The target is the sulfur carrier subunit of molybdopterin synthase from Thermocladium, or possibly one domain of it. Its binding site is a largely hydrophobic surface of strands, loops and a little helix, and the binder is a nanobody.

Target sequence: MRIKVWFLATLFNLAGDLWINMAVPDGATINDLLQAISNIKPAVIHAVMDGERLKRDYIITVNGRDIAFLSGSMTVLREGDEVAIFPSLILS

Starting nanobody: QVQLVESGGGLVQVGGSLRLSCVVSGSIDNVIAVGWYRQAPGKRREMVADIFINGNTYYAGSVKGRFTISRDNAKKTSYLQMNNVKPEDTGVYYCRLFADRMYWGQGTQVTVSS

Modelled complex:
């Protein structure tokens, strides 16, 4: 299945691309997608990840929904999903 | 149906100023960010500026200190103030809305002449 991944705000400079298409297996999770991204955009993954965890300074959305309100890194992706990675907007 | 309409593009002299506007029409929930992107002939579309719903702004290094992004939530409008423009600012400028997906305007041409 194909997933569109957007690199927003400060991550645009690290990625060197505004967005990329990722081919991932059916049933892939956000965790699987991040692993796939690390193979082609390692600087982005190093900036946003602390080990296997997303740094608190960053947000991942699936179709505009923060994965914190879904299943986190285990959120299952579907064909044509749009995933965005960007700095945290709300640190109240 | 959501539409983004850019305006304010045109010819501007080196060192001059220009203000671009982007009006969002239609109903859209959960807007996260509004941005301005540009594409010069033969180059990839690049980020110029983004403004997020909390007011945080981000700029490309090449425009920082010269361009300012702002928004008027009541008018559903975003603005790109372009000051001290340079020949390398020439290109098509696109408004982008980030919500449930990315929405793009048709683009407006900015041409910087000496």
């Amino acid at each position: 299945m194909r997933i569109k991944v957007w690199f927003l705000a400060t991550l645009f400079n690290l990625a060197g691309d505004l967005w990329i298409n990722m081919a991932v297996p059916d049933g892939a999770t956000i965790n699987d997608l991040l692993q796939a991204i690390s193979n082609i955009k390692p600087a982005v993954i190093h900036a946003v990840m602390d080990g296997e965890r997303l740094k608190r300074d960053y947000i991942i959305t699936v179709n505009g929904r923060d994965i914190a309100f879904l299943s986190g890194s285990m959120t299952v992706l579907r064909e044509g999903d749009e995933v965005a990675i960007f700095p945290s907007l709300i640190l109240s | 149906q959501v539409q983004l309409v850019e305006s304010g593009g045109g010819l501007v002299q080196v060192g001059g100023s220009l203000r671009l506007s982007c009006v969002v029409s239609g109903s859209i929930d959960n807007v996260i960010a509004v941005g301005w992107y540009r594409q010069a002939p033969g180059k990839r579309r690049e980020m110029v500026a983004d403004i997020f719903i909390n007011g945080n702004t981000y700029y490309a290094g090449s425009v920082k200190g010269r361009f300012t992004i702002s928004r008027d939530n009541a008018k559903k409008t975003s603005y790109l103030q372009m000051n001290n423009v340079k020949p390398e600012d020439t290109g098509v400028y696109y408004c982008r809305l980030f919500a449930d997906r990315m929405y793009w305007g048709q683009g407006t041409q900015v041409t910087v002449s000496s």

Residues are numbered sequentially along each chain, not by an antibody scheme. At the start, the nanobody's CDR loops meet target W6, L8, A9, T10, G64, E82, A84, F86 and L89, while its framework also reaches target F12, G16, D17 and L18. All structures and binding outcomes here come from computation, and none is measured. Each mutant is made from, and compared with, the best design so far, called the reference. Mutations are always in the binder.

Q: What does I32->Q do in CDR1?

A: It is computed to be strongly unfavorable. Binder I32 rests against target G64 and F86, and with glutamine the nanobody cannot be placed reliably. A polar amide probably suits this nonpolar contact poorly.

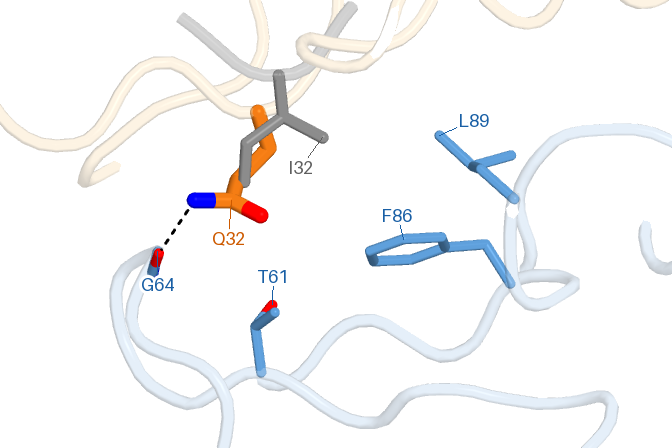
I32->Q beside target T61, G64, F86 and L89, with the old side chain gray, the new one orange and target residues blue. Throughout, dashed lines are the polar contacts of just the one model drawn; the text goes by what most predictions agree on, which may be fewer bonds.

Q: How does I53->N + N56->D fare in CDR2?

A: The pair is expected to help, and becomes the reference. Both old side chains only graze target L89, neither new one makes a lasting contact, and binder N54 loses its hydrogen bond to the L89 backbone. The contacts do not explain the gain.

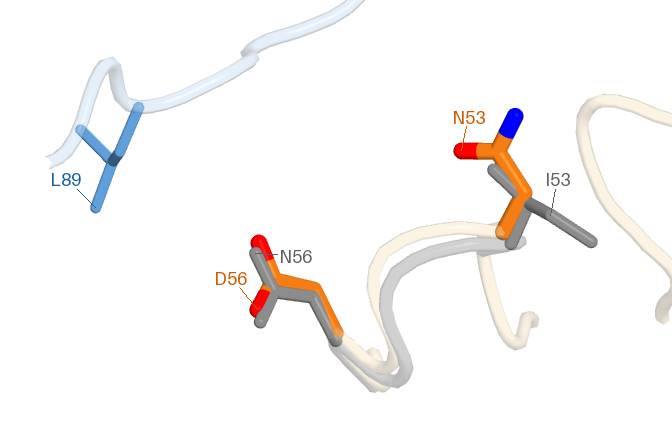
I53->N + N56->D near target L89.

Q: What about Y58->N + D100->N?

A: This is expected to hurt badly. Binder Y58 lies against target A9, T10 and P87, whereas binder D100 merely brushes target N63 and G64. The mutant has no dependable placement. Losing the ring is the likelier cause, though neither mutation is isolated.

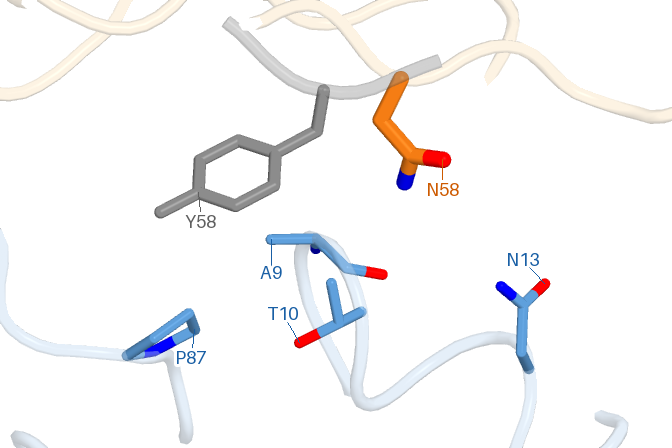
Y58->N with target A9, T10, N13 and P87.

Q: Suppose we make N54->R alone?

A: The change is computed to be favorable, and R54 joins N53 and D56 in the reference. Where asparagine only skims target S88, arginine lies against target L89 and hydrogen-bonds to its backbone. Its length plausibly lets it offer both a nonpolar stem and a hydrogen-bond donor to this loop.

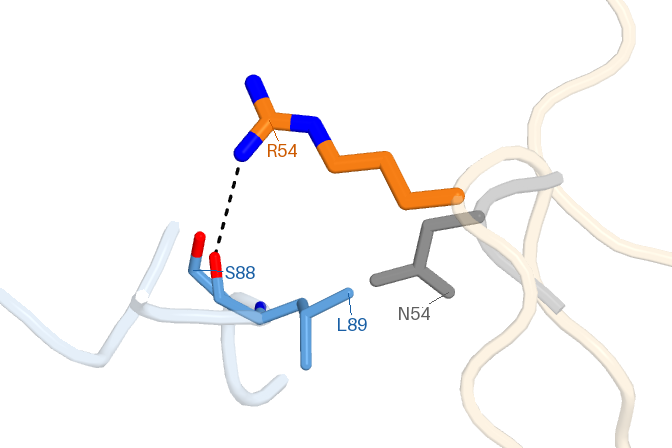
N54->R with target S88 and L89.

Q: What follows from F52->Y + R54->K?

A: A strongly unfavorable result is computed. Binder F52 contacts target A9 and F86, but tyrosine keeps only A9. Lysine gives up the hold on target L89 and just grazes I90. Binder M47 also loses target A9, and binder Y58 loses target P87. Even conservative swaps can loosen several modelled contacts, and either could be responsible.

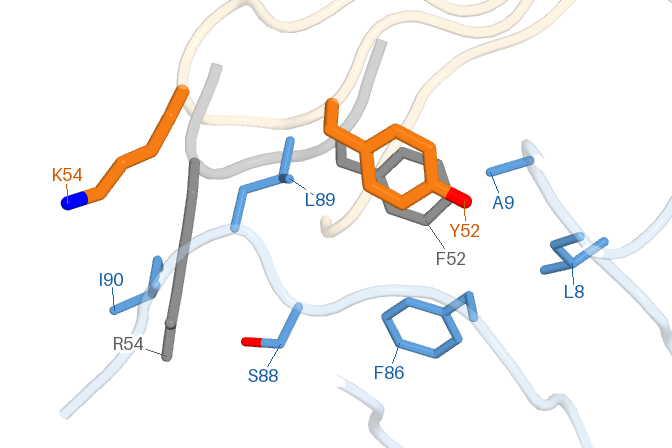
F52->Y + R54->K with target A9, F86, L89 and I90.

Q: And I32->V?

A: Removing this one carbon is expected to hurt a great deal. Valine keeps target F86 but no longer reaches G64. Elsewhere, binder M47 and R54 stop packing against target A9 and L89, respectively. Reach toward G64 may help seat the whole nanobody.

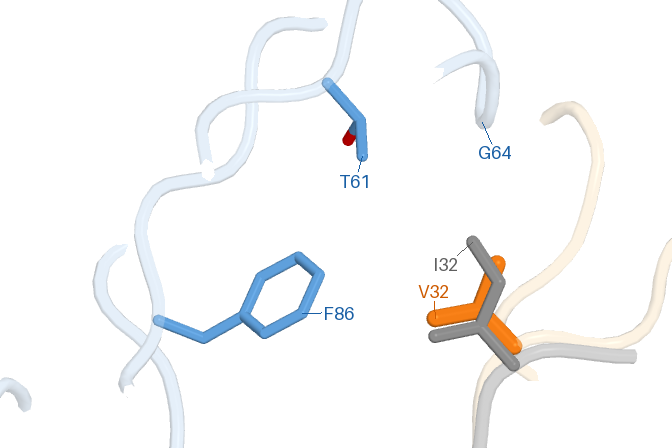
I32->V with target T61, G64 and F86.

Q: In CDR3, what does F98->I + M102->I do?

A: It is computed to be highly unfavorable. Binder F98 covers target L8, A84 and F86, and binder M102 covers target W6 and L8. With two isoleucines, no trustworthy complex emerges. Both positions stay hydrophobic, so shape and reach probably matter too.

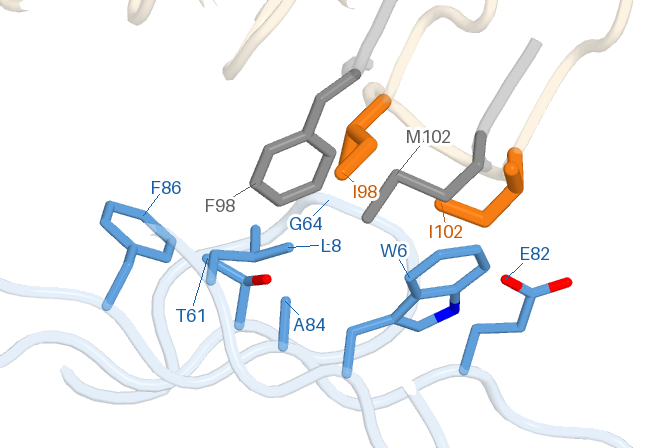
F98->I + M102->I with target W6, L8, A84 and F86.

Q: How about D100->L + R101->N?

A: Together they are expected to hurt severely. Binder D100 lightly touches target N63 and G64, as binder R101 does target E82, yet the mutant's position becomes uncertain. Such faint contacts explain little; the two charges may support the loop in other ways.

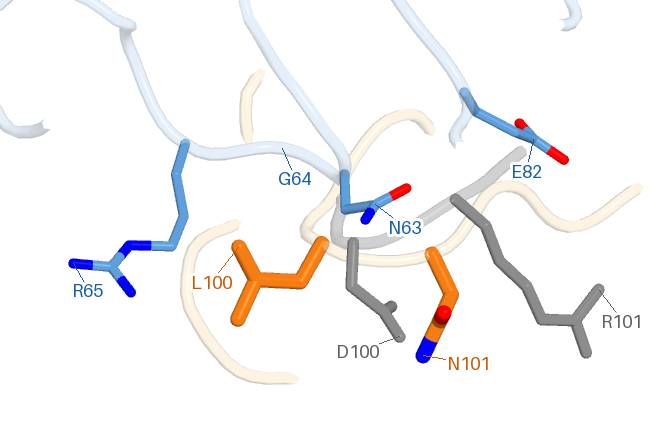
D100->L + R101->N laid onto the reference's pose, near target N63, G64, R65 and E82.

Q: What happens with D50->S + Y58->R + F98->M + D100->T?

A: The computed effect is strongly unfavorable. Binder D50 and D100 hardly meet the target, but the rings of Y58 and F98 cover the patches around target P87 and L8. Removing both rings may be why no reliable arrangement is found, although four mutations cannot be disentangled.

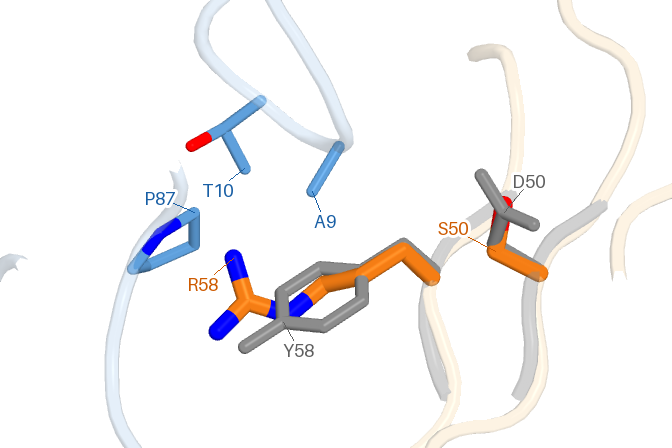
D50->S + Y58->R laid onto the reference's pose, with target A9, T10 and P87.

Q: And with D50->E + F52->L + D56->S + D100->N?

A: This set is expected to hurt greatly. In the reference, binder F52 sits against target A9 and F86, and binder D56 now leans on target L89. The mutant alters both, along with two marginal positions, and cannot be placed with confidence. No single cause can be assigned.

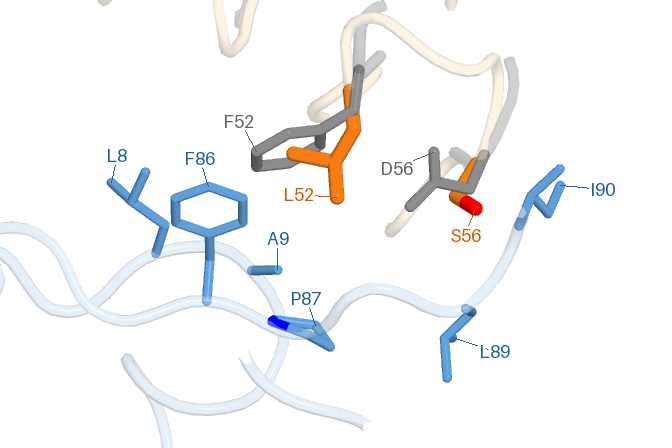
F52->L + D56->S with target A9, F86, P87 and L89.

Q: Where does F52->S + Y58->K + A99->D + R101->T lead?

A: It is computed to be very unfavorable. Two binder rings flanking target A9 become polar side chains, while the CDR3 mutations alter light contacts with target N63, G64 and E82. The complex is left ill defined, plausibly through lost hydrophobic cover.

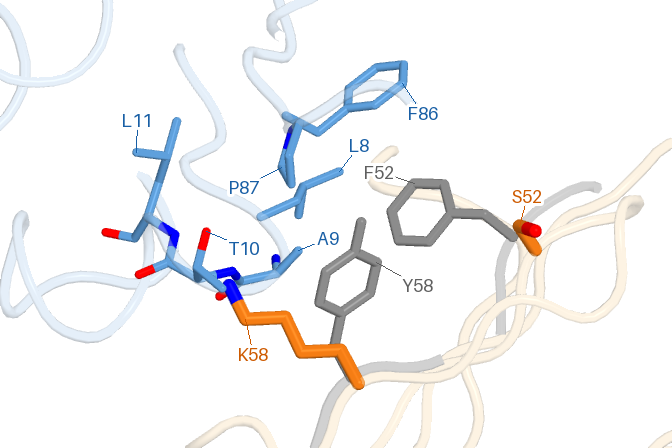
F52->S + Y58->K laid onto the reference's pose, with target A9, T10, F86 and P87.

Q: What does R101->T do by itself?

A: It is expected to hurt markedly. Threonine actually forms a hydrogen bond to target E82, which arginine only brushes, so the contacts do not account for the result. Perhaps a positive charge near that glutamate is worth more than the new bond.

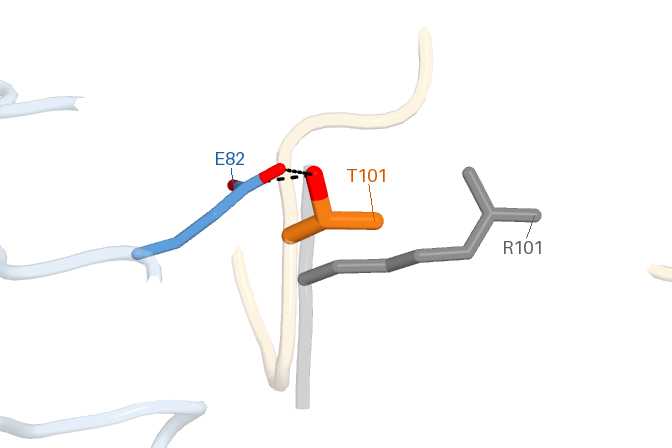
R101->T with target E82.

Q: How does R54->Q + D56->F + Y58->L + M102->I compare?

A: The combination is computed to be deeply unfavorable. It changes the binder residues meeting target L89, the A9, T10 and P87 patch, and W6 and L8. With three areas disturbed and no credible placement, the cause remains open.

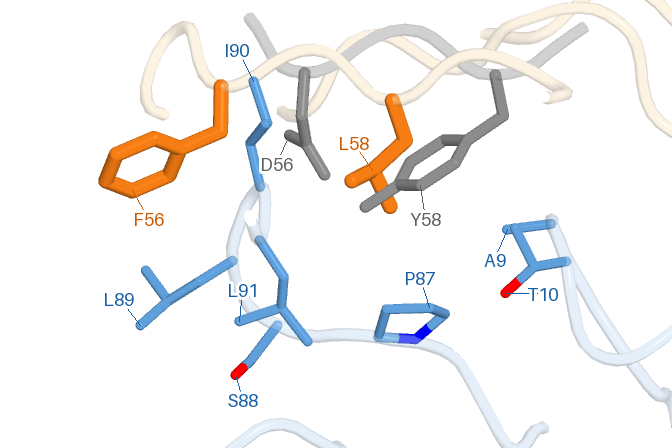
D56->F + Y58->L with target A9, T10, P87 and L89.

Q: What of Y58->F + F98->I?

A: We can expect it to hurt substantially. Position 58 keeps a ring for target A9, T10 and P87, but position 98 loses the one covering target L8, A84 and F86. No reliable complex results. F98->I is the more drastic change, making it the suspect, though it is not tested alone.

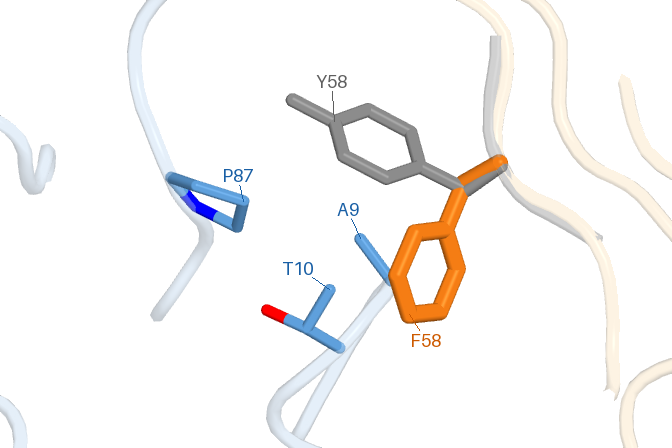
Y58->F laid onto the reference's pose, with target A9, T10 and P87.

Q: What if the only mutation is Y58->M?

A: That is computed to be sharply unfavorable. With methionine replacing the tyrosine on target A9, T10 and P87, the nanobody has no convincing position. A flexible hydrophobic chain apparently cannot stand in for a flat ring here.

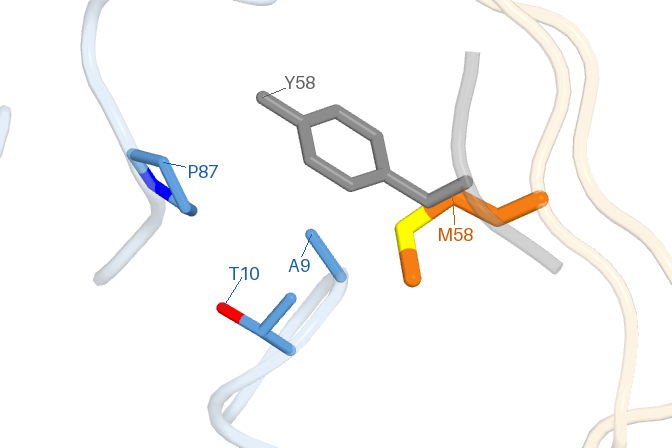
Y58->M with target A9, T10 and P87.

Q: How does A99->I turn out?

A: It is expected to hurt considerably. Alanine skims target N63 and G64, and isoleucine only G64. Binder R101 gains a salt bridge with target E82, but binder R54 stops packing against target L89. The added bulk may shift the nanobody at a cost the salt bridge does not repay.

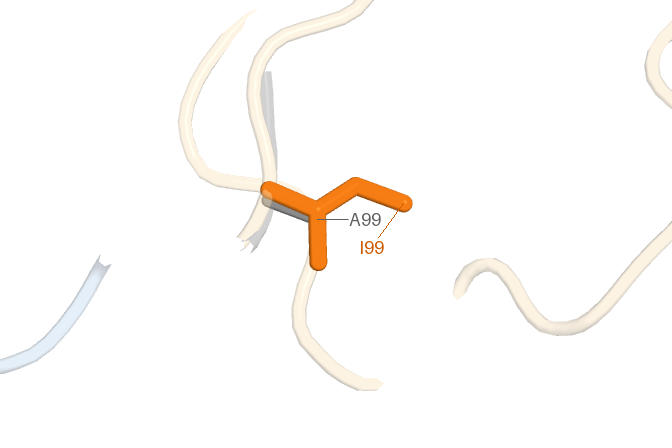
A close-up of A99->I in the binder.

Q: What does I32->L + T57->I + Y58->F + D100->N do?

A: This mutant is computed to be favorable and becomes the reference. Binder F58 keeps target A9, T10 and P87 and adds L89, while binder L32 keeps target G64 but releases F86. Binder I57, like the threonine before it, makes no stable contact, and N100 still only brushes target N63 and G64.

Elsewhere, binder R54 trades packing against target L89 for I59 and hydrogen-bonds to the I90 backbone. Binder D56 gains a hydrogen bond to the target L89 backbone, and binder M47 loses target F12. A closer fit around the L89 loop may explain the gain, but no one mutation can take the credit.

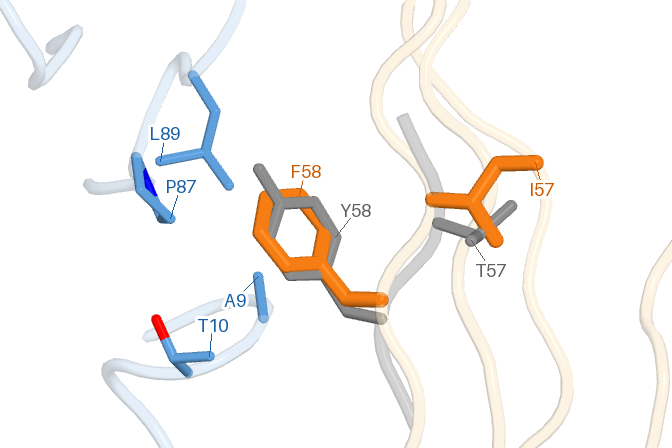
T57->I + Y58->F with target A9, T10, P87 and L89.

The best design overall therefore carries I32->L + I53->N + N54->R + N56->D + T57->I + Y58->F + D100->N. It is computed to be far more favorable than the start, and its interface is predicted with confidence.

Final nanobody: QVQLVESGGGLVQVGGSLRLSCVVSGSIDNVLAVGWYRQAPGKRREMVADIFNRGDIFYAGSVKGRFTISRDNAKKTSYLQMNNVKPEDTGVYYCRLFANRMYWGQGTQVTVSS

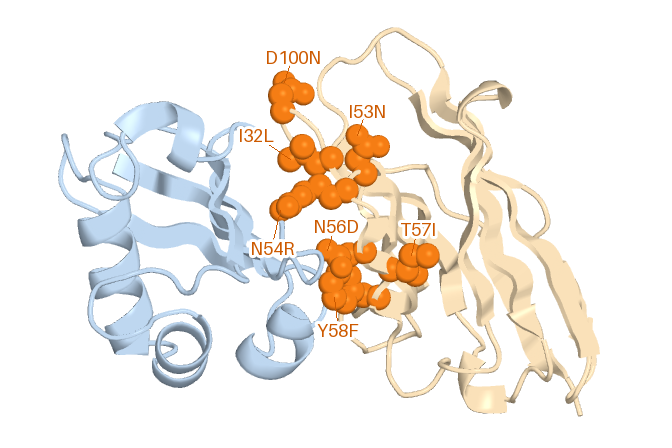
The whole final complex, with the target pale blue, the binder pale orange and side chains that differ from the start as orange spheres.

For this target, the predictions favor aromatic cover of the hydrophobic center: binder F52 on target A9 and F86, binder F98 on target L8, A84 and F86, and phenylalanine or tyrosine at binder position 58 on target A9, T10 and P87. The evidence is most direct at 58, since 52 and 98 change only alongside other positions. Binder M102 and W104 extend the cover to target W6, and the unmutated framework supplies a salt bridge from binder R44 to target D17.

Around that center, they favor arginine at binder position 54, accompanied by aspartate at 56, to hydrogen-bond with the target backbone at L89 and I90. They also favor a nonpolar side chain at binder position 32 that is long enough to reach target G64, a small residue at 99 and arginine at 101. The changes to avoid, by these predictions, are removing the rings, making position 32 shorter or polar, adding bulk at 99, and trading R101 for a short neutral side chain, even one that gains a hydrogen bond.